Designing a Minibinder Against Bacterial Nucleoside 2-Deoxyribosyltransferase

The binder covers a mostly helical surface of bacterial nucleoside 2-deoxyribosyltransferase. A helix rich in phenylalanine, methionine and glycine runs through the middle, with tyrosines and charged residues on either flank.

Target sequence: MSAKTTIFLSGGFKSDWQLKVINRYSEKFDFFNPRNHEIKEPHLYASWDIHYVRKCDILFAYMESTNPSGFGLMFELGMAYALNKTIILVDEKSHEDPVFAKYFKIAHQPSSNVFSNLEEAFLFLDKFV

Starting binder, 86 residues: MRRRLTAAQLRALLRAFQEAARNGYREYAKLLLAFAMGLLGAARNEDTSPEIRRLRRRFGRAFLDMRDDDDDDDDDFDRLRDFFFR

Modelled complex:
Amino acid sequence: MSAKTTIFLSGGFKSDWQLKVINRYSEKFDFFNPRNHEIKEPHLYASWDIHYVRKCDILFAYMESTNPSGFGLMFELGMAYALNKTIILVDEKSHEDPVFAKYFKIAHQPSSNVFSNLEEAFLFLDKFV
Amino acid sequence: MRRRLTAAQLRALLRAFQEAARNGYREYAKLLLAFAMGLLGAARNEDTSPEIRRLRRRFGRAFLDMRDDDDDDDDDFDRLRDFFFR
Repeated sequence: MSAKTTIFLSGGFKSDWQLKVINRYSEKFDFFNPRNHEIKEPHLYASWDIHYVRKCDILFAYMESTNPSGFGLMFELGMAYALNKTIILVDEKSHEDPVFAKYFKIAHQPSSNVFSNLEEAFLFLDKFV
Repeated sequence: MRRRLTAAQLRALLRAFQEAARNGYREYAKLLLAFAMGLLGAARNEDTSPEIRRLRRRFGRAFLDMRDDDDDDDDDFDRLRDFFFR
């Protein structure tokens, strides 16, 4: 029996970045994509998101430079850290905003794999078997 | 296996939150609070030192205070309220 490593996609819905990750890596990984559940009731989709952050192997968090909020991402990142998940954090926003970078650094933990752009994170993902 | 929280980590997070809020960076303060809420909600509960319980209460109050402000992020707060205060 062979089960693919499962990635939770954490981030904003303004771009099509989730599709970019999925299209590139569908043969290697399975995905939990919160963009696909279409649940409208806040407490119900929070329950879905929390459930699958707990079940995933890897949290892939993308803090896009144009992300207007990041609240859900940060919550899920805190959960993933406490649950000792493998975390891949792509932090574009710190590159463009020194004040954000100052405060966001406290959320970086030694066990987090932090990258400045998607392409750097993809080079890391390419090394998974 | 879940990480064990330390009071030092929570104090550093609280200080960063308070500094961001004090300096007028309300949106960044909200992000730090969200991180703390996820961390505290998912962490092991077996170690309940008085200081960690006090810090948890401090973050819970900060969460409720941030929701009471007039802003457009109410759906984000509603998503997380039940998780943290269950």

All structures and binding effects described here are computed, and however reasonable they seem, none has been measured. Each variant is built from, and compared with, the best design so far, called the baseline. In every contact, the binder's residue is named first and its partners belong to the target.

1. The first variant combines p.Asn23Gln, p.Leu31Val, p.Gly38Asp and p.Ala42Gly. Asn23 hydrogen-bonds to Tyr103, Leu31 meets Gly70, Phe71 and Met74, Gly38 grazes Phe75, Gly78 and Met79, and Ala42 touches Met79 and Leu83. Predicted affinity falls sharply. No reliable binding arrangement emerges; forcing aspartate against a nonpolar surface is one possible cause.

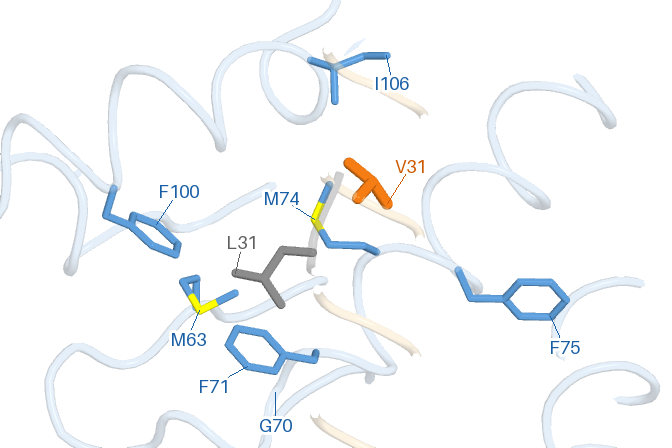
The p.Leu31Val site, with the old side chain gray, the new one orange, and target residues including Gly70, Phe71 and Met74 blue. Each close-up shows one of several predicted models, with close polar atoms joined by dashes; the text follows the consensus of the predictions, so the two can differ.

2. In p.Tyr25Glu and p.Phe83Ala, the outgoing tyrosine rests on Val99 and Tyr103, and the phenylalanine on Ile50, Phe75 and Met79. The pair is predicted to be harmful. Glu25 keeps both partners, but Ala83 holds none, suggesting that lost hydrophobic packing is responsible.

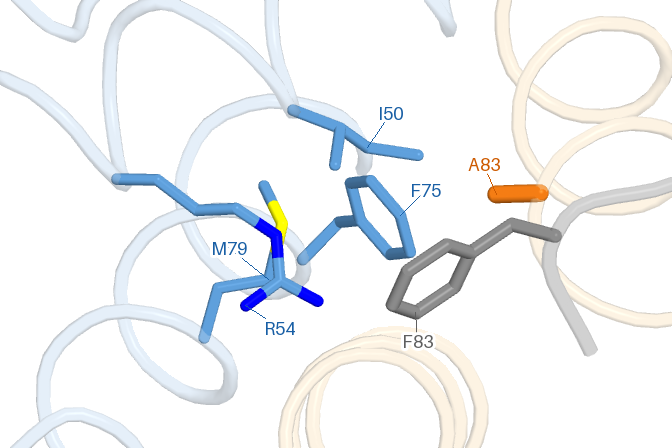
Mutation p.Phe83Ala beside target Ile50, Phe75 and Met79.

3. Next come p.Arg3Val, p.Leu31Val, p.Phe35Val and p.Asp82Glu. Arg3 hydrogen-bonds to Tyr81, Ala82, Asn84 and Ser111, Leu31 and Phe35 share Met74, and Asp82 brushes His43. Predicted affinity is essentially unchanged. Val31 and Val35 still reach Met74, and the binder's Arg4 takes over backbone bonds to Tyr81 and Ala82, which may compensate.

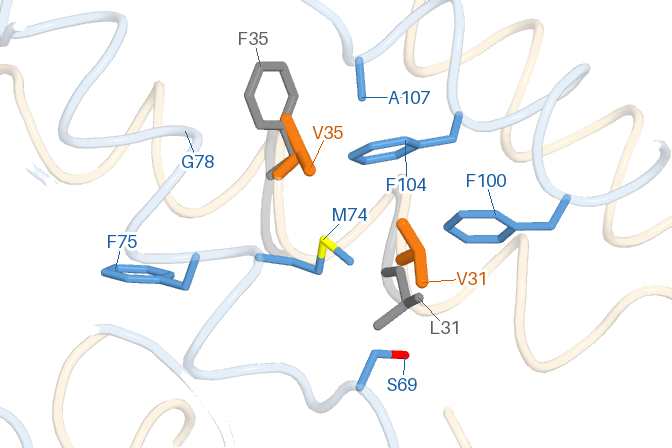
Mutations p.Phe35Val and p.Leu31Val near target Met74, Phe104 and Ala107.

4. Mutations p.Glu19Asn and p.Leu80Lys replace a glutamate paired with Lys102 and a leucine lying against Phe71 and Phe75. They are predicted to be harmless. Asn19 hydrogen-bonds to Tyr103, while Lys80 retains Phe75 and pairs with target Glu76, so one salt bridge may offset another.

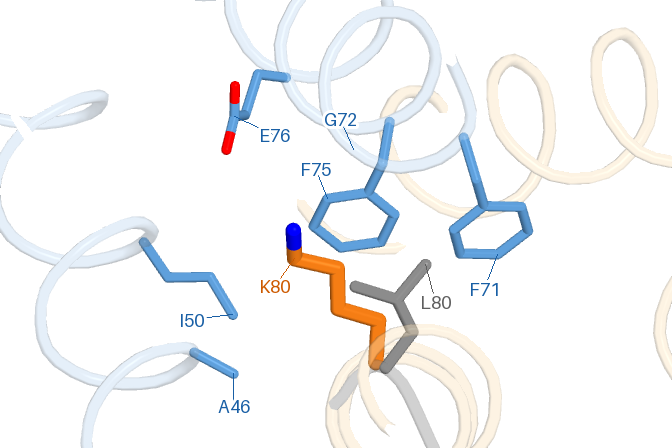
Mutation p.Leu80Lys with target Phe71, Phe75 and Glu76.

5. This variant carries p.Glu19Asp and p.Tyr28Gln. Glu19 pairs with Lys102, while Tyr28 bonds to Asp97 and touches Val99, Phe100 and Tyr103. The calculation shows no clear preference. Asp19 preserves the salt bridge and Gln28 still meets Val99 and Tyr103, which apparently suffices.

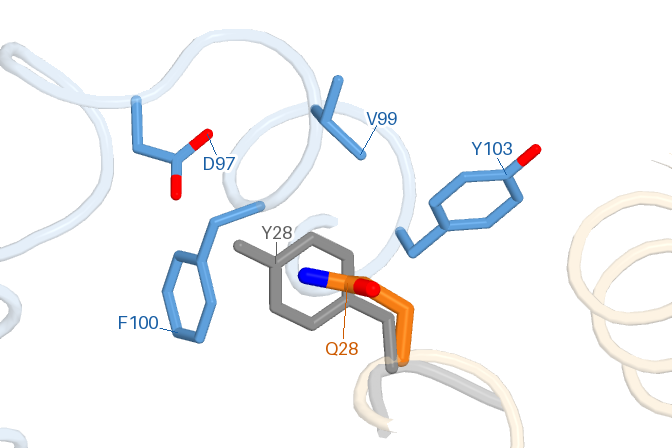
Mutation p.Tyr28Gln among target Asp97, Val99, Phe100 and Tyr103.

6. With p.Ala12Arg and p.Leu80Ile, the changes fall on an alanine grazing Ile106 and the leucine against Phe71 and Phe75. The result is a predicted gain, and both mutations enter the baseline. Arg12 makes only light contact and Ile80 keeps both rings, while Phe63 and Met66 of binder helix 3 now reach Phe71. Repacking around that ring may explain the gain.

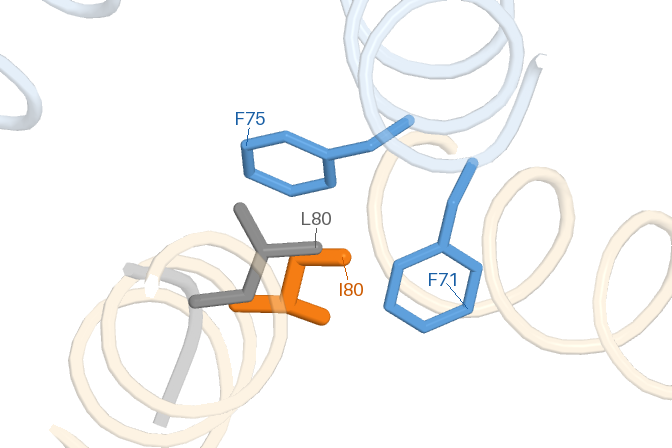
Mutation p.Leu80Ile beside target Phe71 and Phe75.

7. The next set is p.Met1Gly, p.Ala16Ile, p.Phe35Tyr and p.Asp76Glu. Met1 brushes Asn84, Ala16 grazes Tyr103, Phe35 covers Met74, Leu77, Gly78 and Ala107, and Asp76 touches Phe71. Predicted affinity rises, and all four are carried forward. Ile16 presses against Tyr103, and hydrogen bonds link Gly1 to Asn84, Tyr35 to Gln109 and binder Glu76 to the Gly72 backbone. Each could contribute, since these additions leave the old packing at positions 35 and 76 intact.

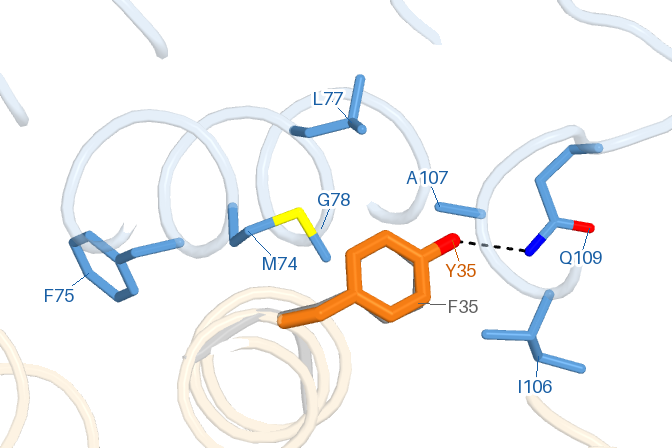
Mutation p.Phe35Tyr with target Met74, Leu77, Ala107 and Gln109.

8. Here p.Tyr25Glu, p.Tyr28Gly, p.Asp75Pro and p.Phe83Ala are combined. Both tyrosines touch Val99, Asp75 meets Pro42, and Phe83 covers Ile50, Phe75 and Met79. The variant is disfavored by the calculation. Glu25 takes over from binder Glu19 in pairing with Lys102, Gly28 and Pro75 make little contact, and Ala83 loses Met79. Thinner packing on both flanks is a likely cause.

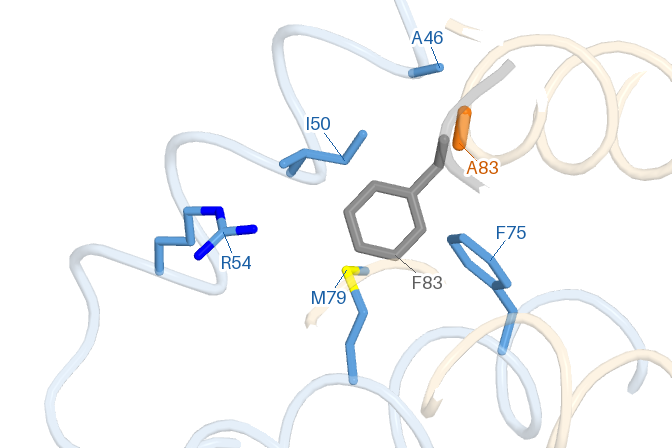
Mutation p.Phe83Ala near target Ala46, Ile50, Phe75 and Met79.

9. In binder helix 2, p.Ala34Thr and p.Gly41Val enlarge an alanine touching Phe71 and a glycine with no stable partner. A predicted loss follows. Both new residues reach Phe75, but binder Arg79 loses Phe75 and Ile50. The β-branched side chains, which suit helices poorly, may disturb better contacts than they add.

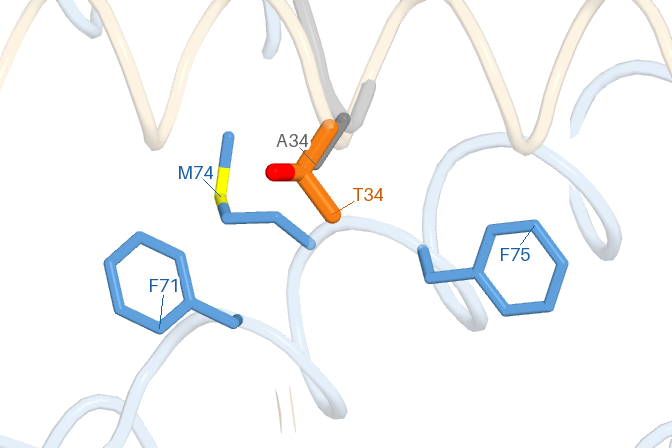
Mutation p.Ala34Thr facing target Phe71, Met74 and Phe75.

10. Two rings are introduced by p.Leu32Phe and p.Arg79Phe. Leu32 touches Tyr103, while Arg79 lies along Ala46, Ile50 and Phe75 and forms salt bridges with target Asp49 and Glu76. Predicted affinity falls. Phe32 adds Phe104 and Phe79 finds Tyr45, but this packing probably cannot repay the lost charge pairing.

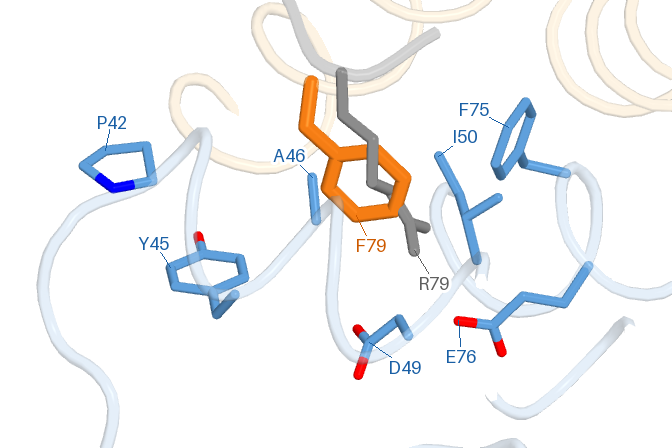
Mutation p.Arg79Phe among target Tyr45, Asp49, Phe75 and Glu76.

11. Mutations p.Glu19His, p.Tyr28Arg, p.Ala34Thr and p.Tyr35Phe arrive together. Glu19, Tyr28 and Tyr35 make polar contacts with Lys102, Asp97 and Gln109 respectively, and Ala34 touches Phe71. The predicted loss is large. Arg28 bonds to the Lys102 backbone, and Thr34 and Phe35 both meet Met74, but the three original polar links vanish, perhaps at a cumulative cost.

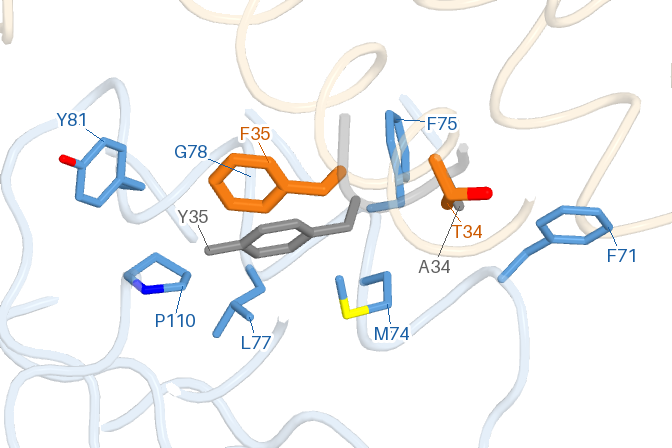
Mutations p.Tyr35Phe and p.Ala34Thr near target Phe71, Met74 and Gly78.

12. Another combination is p.Arg2Met, p.Leu13Tyr, p.Tyr35Ala and p.Phe77Trp. Arg2 brushes Leu83, Leu13 meets Ile106, Tyr35 spans Met74, Leu77, Gly78 and Ala107, and Phe77 grazes Phe71. The variant is inferior by the score. Met2, Tyr13 and Trp77 all make contact, but Ala35 retains only Met74 and cannot bond to Gln109, making it the likeliest culprit.

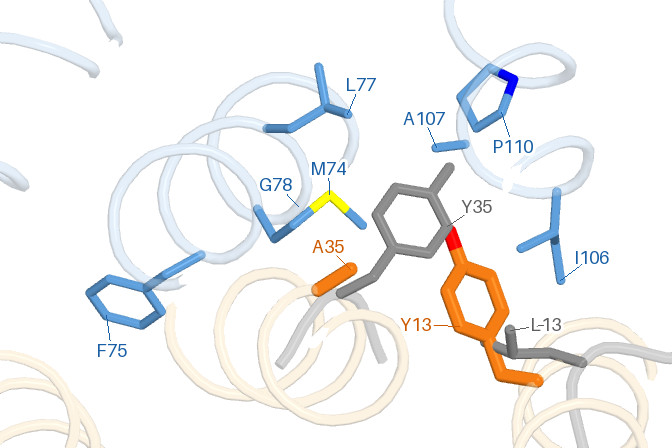
Mutations p.Tyr35Ala and p.Leu13Tyr with target Met74, Ile106 and Ala107.

13. This variant joins p.Leu32Met to p.Glu76Pro, p.Phe77Arg and p.Phe83Leu. Leu32 touches Tyr103, binder Glu76 bonds to Gly72, Phe77 brushes Phe71, and Phe83 covers Ile50, Phe75 and Met79. The set is predicted to be harmful. The binder shifts, and although Met32 gains Ile106, the other three new residues hold no stable contact. Proline may distort binder helix 4.

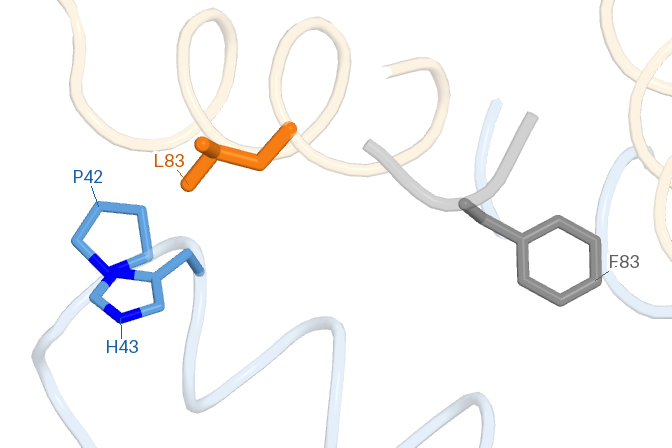
Mutation p.Phe83Leu, with the old binder superimposed on the new pose, near target Pro42 and His43.

14. In p.Arg2Pro and p.Tyr28Gly, the outgoing arginine skims Ala82, Leu83 and Asn84, and the tyrosine engages Asp97, Val99 and Phe100. Predicted affinity holds steady, and the baseline stands. Gly28 loses contact, but binder Tyr25 and Leu31 now reach Phe100, plausibly covering for the missing ring.

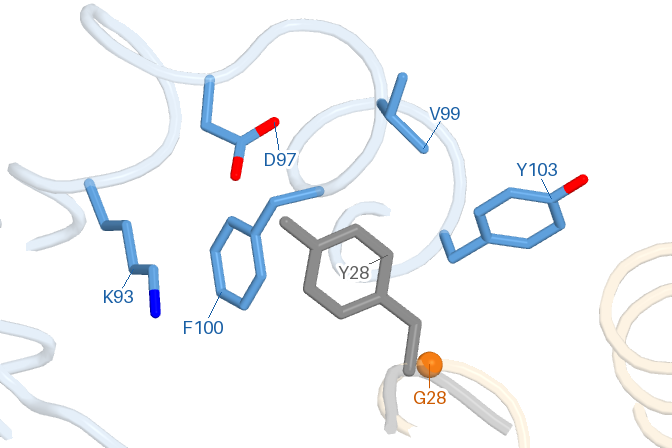
Mutation p.Tyr28Gly beside target Asp97, Val99 and Phe100.

15. Now p.Arg3Phe, p.Leu31Val, p.Met66Tyr and p.Glu76His are applied. Arg3 makes its hydrogen bonds around Tyr81, and the other three residues touch Phe71. The calculation disfavors the variant. Phe3 touches Tyr81 and Ala82 without bonding, Val31 and Tyr66 lose Phe71, and His76 loses the Gly72 bond. The cost is probably shared among these sites.

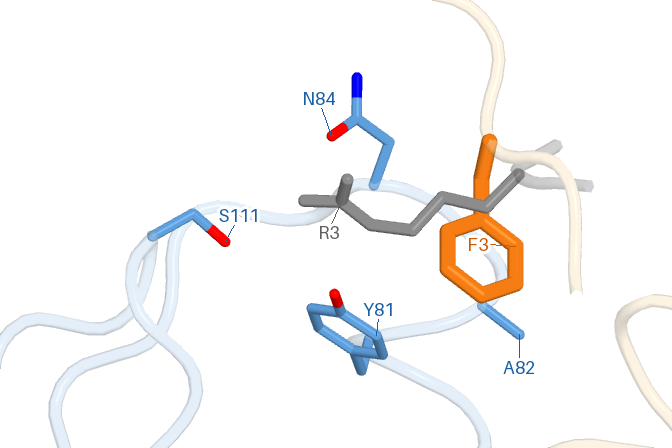
Mutation p.Arg3Phe with target Tyr81, Ala82, Asn84 and Ser111.

16. Mutations p.Arg3Leu, p.Ala20Gln, p.Tyr25Lys and p.Ala43Phe are made together. Arg3 holds the same network, Ala20 and Tyr25 rest on Tyr103, and Ala43 grazes Ala82. Predicted affinity falls steeply. None of the replacements makes more than glancing contact, and binder Arg12 and Leu13 lose Ile106, suggesting that the binder's first helix is dislodged.

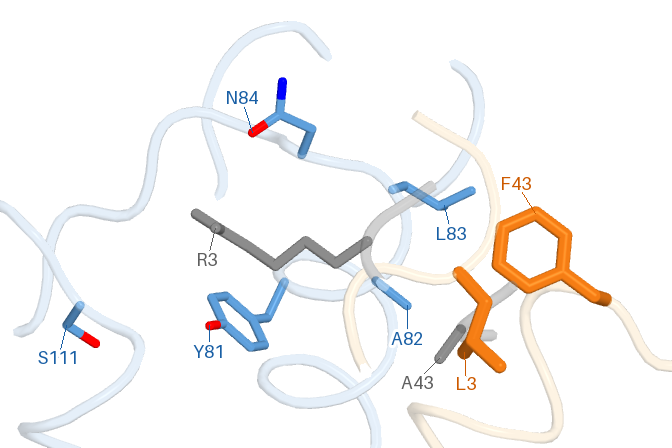
Mutations p.Arg3Leu and p.Ala43Phe near target Tyr81, Ala82 and Asn84.

The best design by the calculation is variant 7, which carries p.Met1Gly, p.Ala12Arg, p.Ala16Ile, p.Phe35Tyr, p.Asp76Glu and p.Leu80Ile. Its interface is confidently modelled, and it is superior to the start by the score.

Final sequence: GRRRLTAAQLRRLLRIFQEAARNGYREYAKLLLAYAMGLLGAARNEDTSPEIRRLRRRFGRAFLDMRDDDDDDDDEFDRIRDFFFR

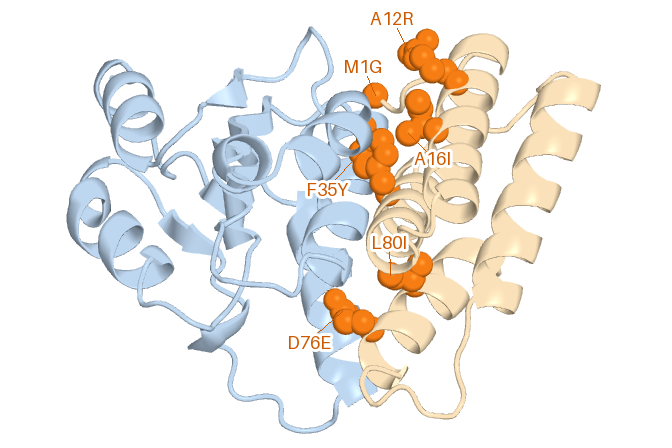
The final complex, with the target pale blue, the binder pale orange and side chains that differ from the start as orange spheres.

The predictions favor hydrophobic cover for target Phe71, Met74, Phe75 and Met79, supplied by binder Leu31, Tyr35, Phe63, Met66, Ile80 and Phe83. On one flank, binder Ile16, Ala20 and Tyr25 enclose target Tyr103. The favored polar groups pack as well as bond: Tyr35 reaches Gln109, binder Glu76 reaches the Gly72 backbone, Arg79 pairs with two target carboxylates, and an arginine near position 3 holds the backbone of Tyr81 and Ala82.

Binder position 28 appears tolerant, and position 35 accepts valine in one setting. The calculation disfavors variants that shrink Phe83, reduce Tyr35 to alanine, remove the charge of Arg79, put proline in helix 4, or enlarge the small residues at binder positions 20, 34, 38, 41 and 43. Because every variant changes several residues, these preferences are inferences about combinations.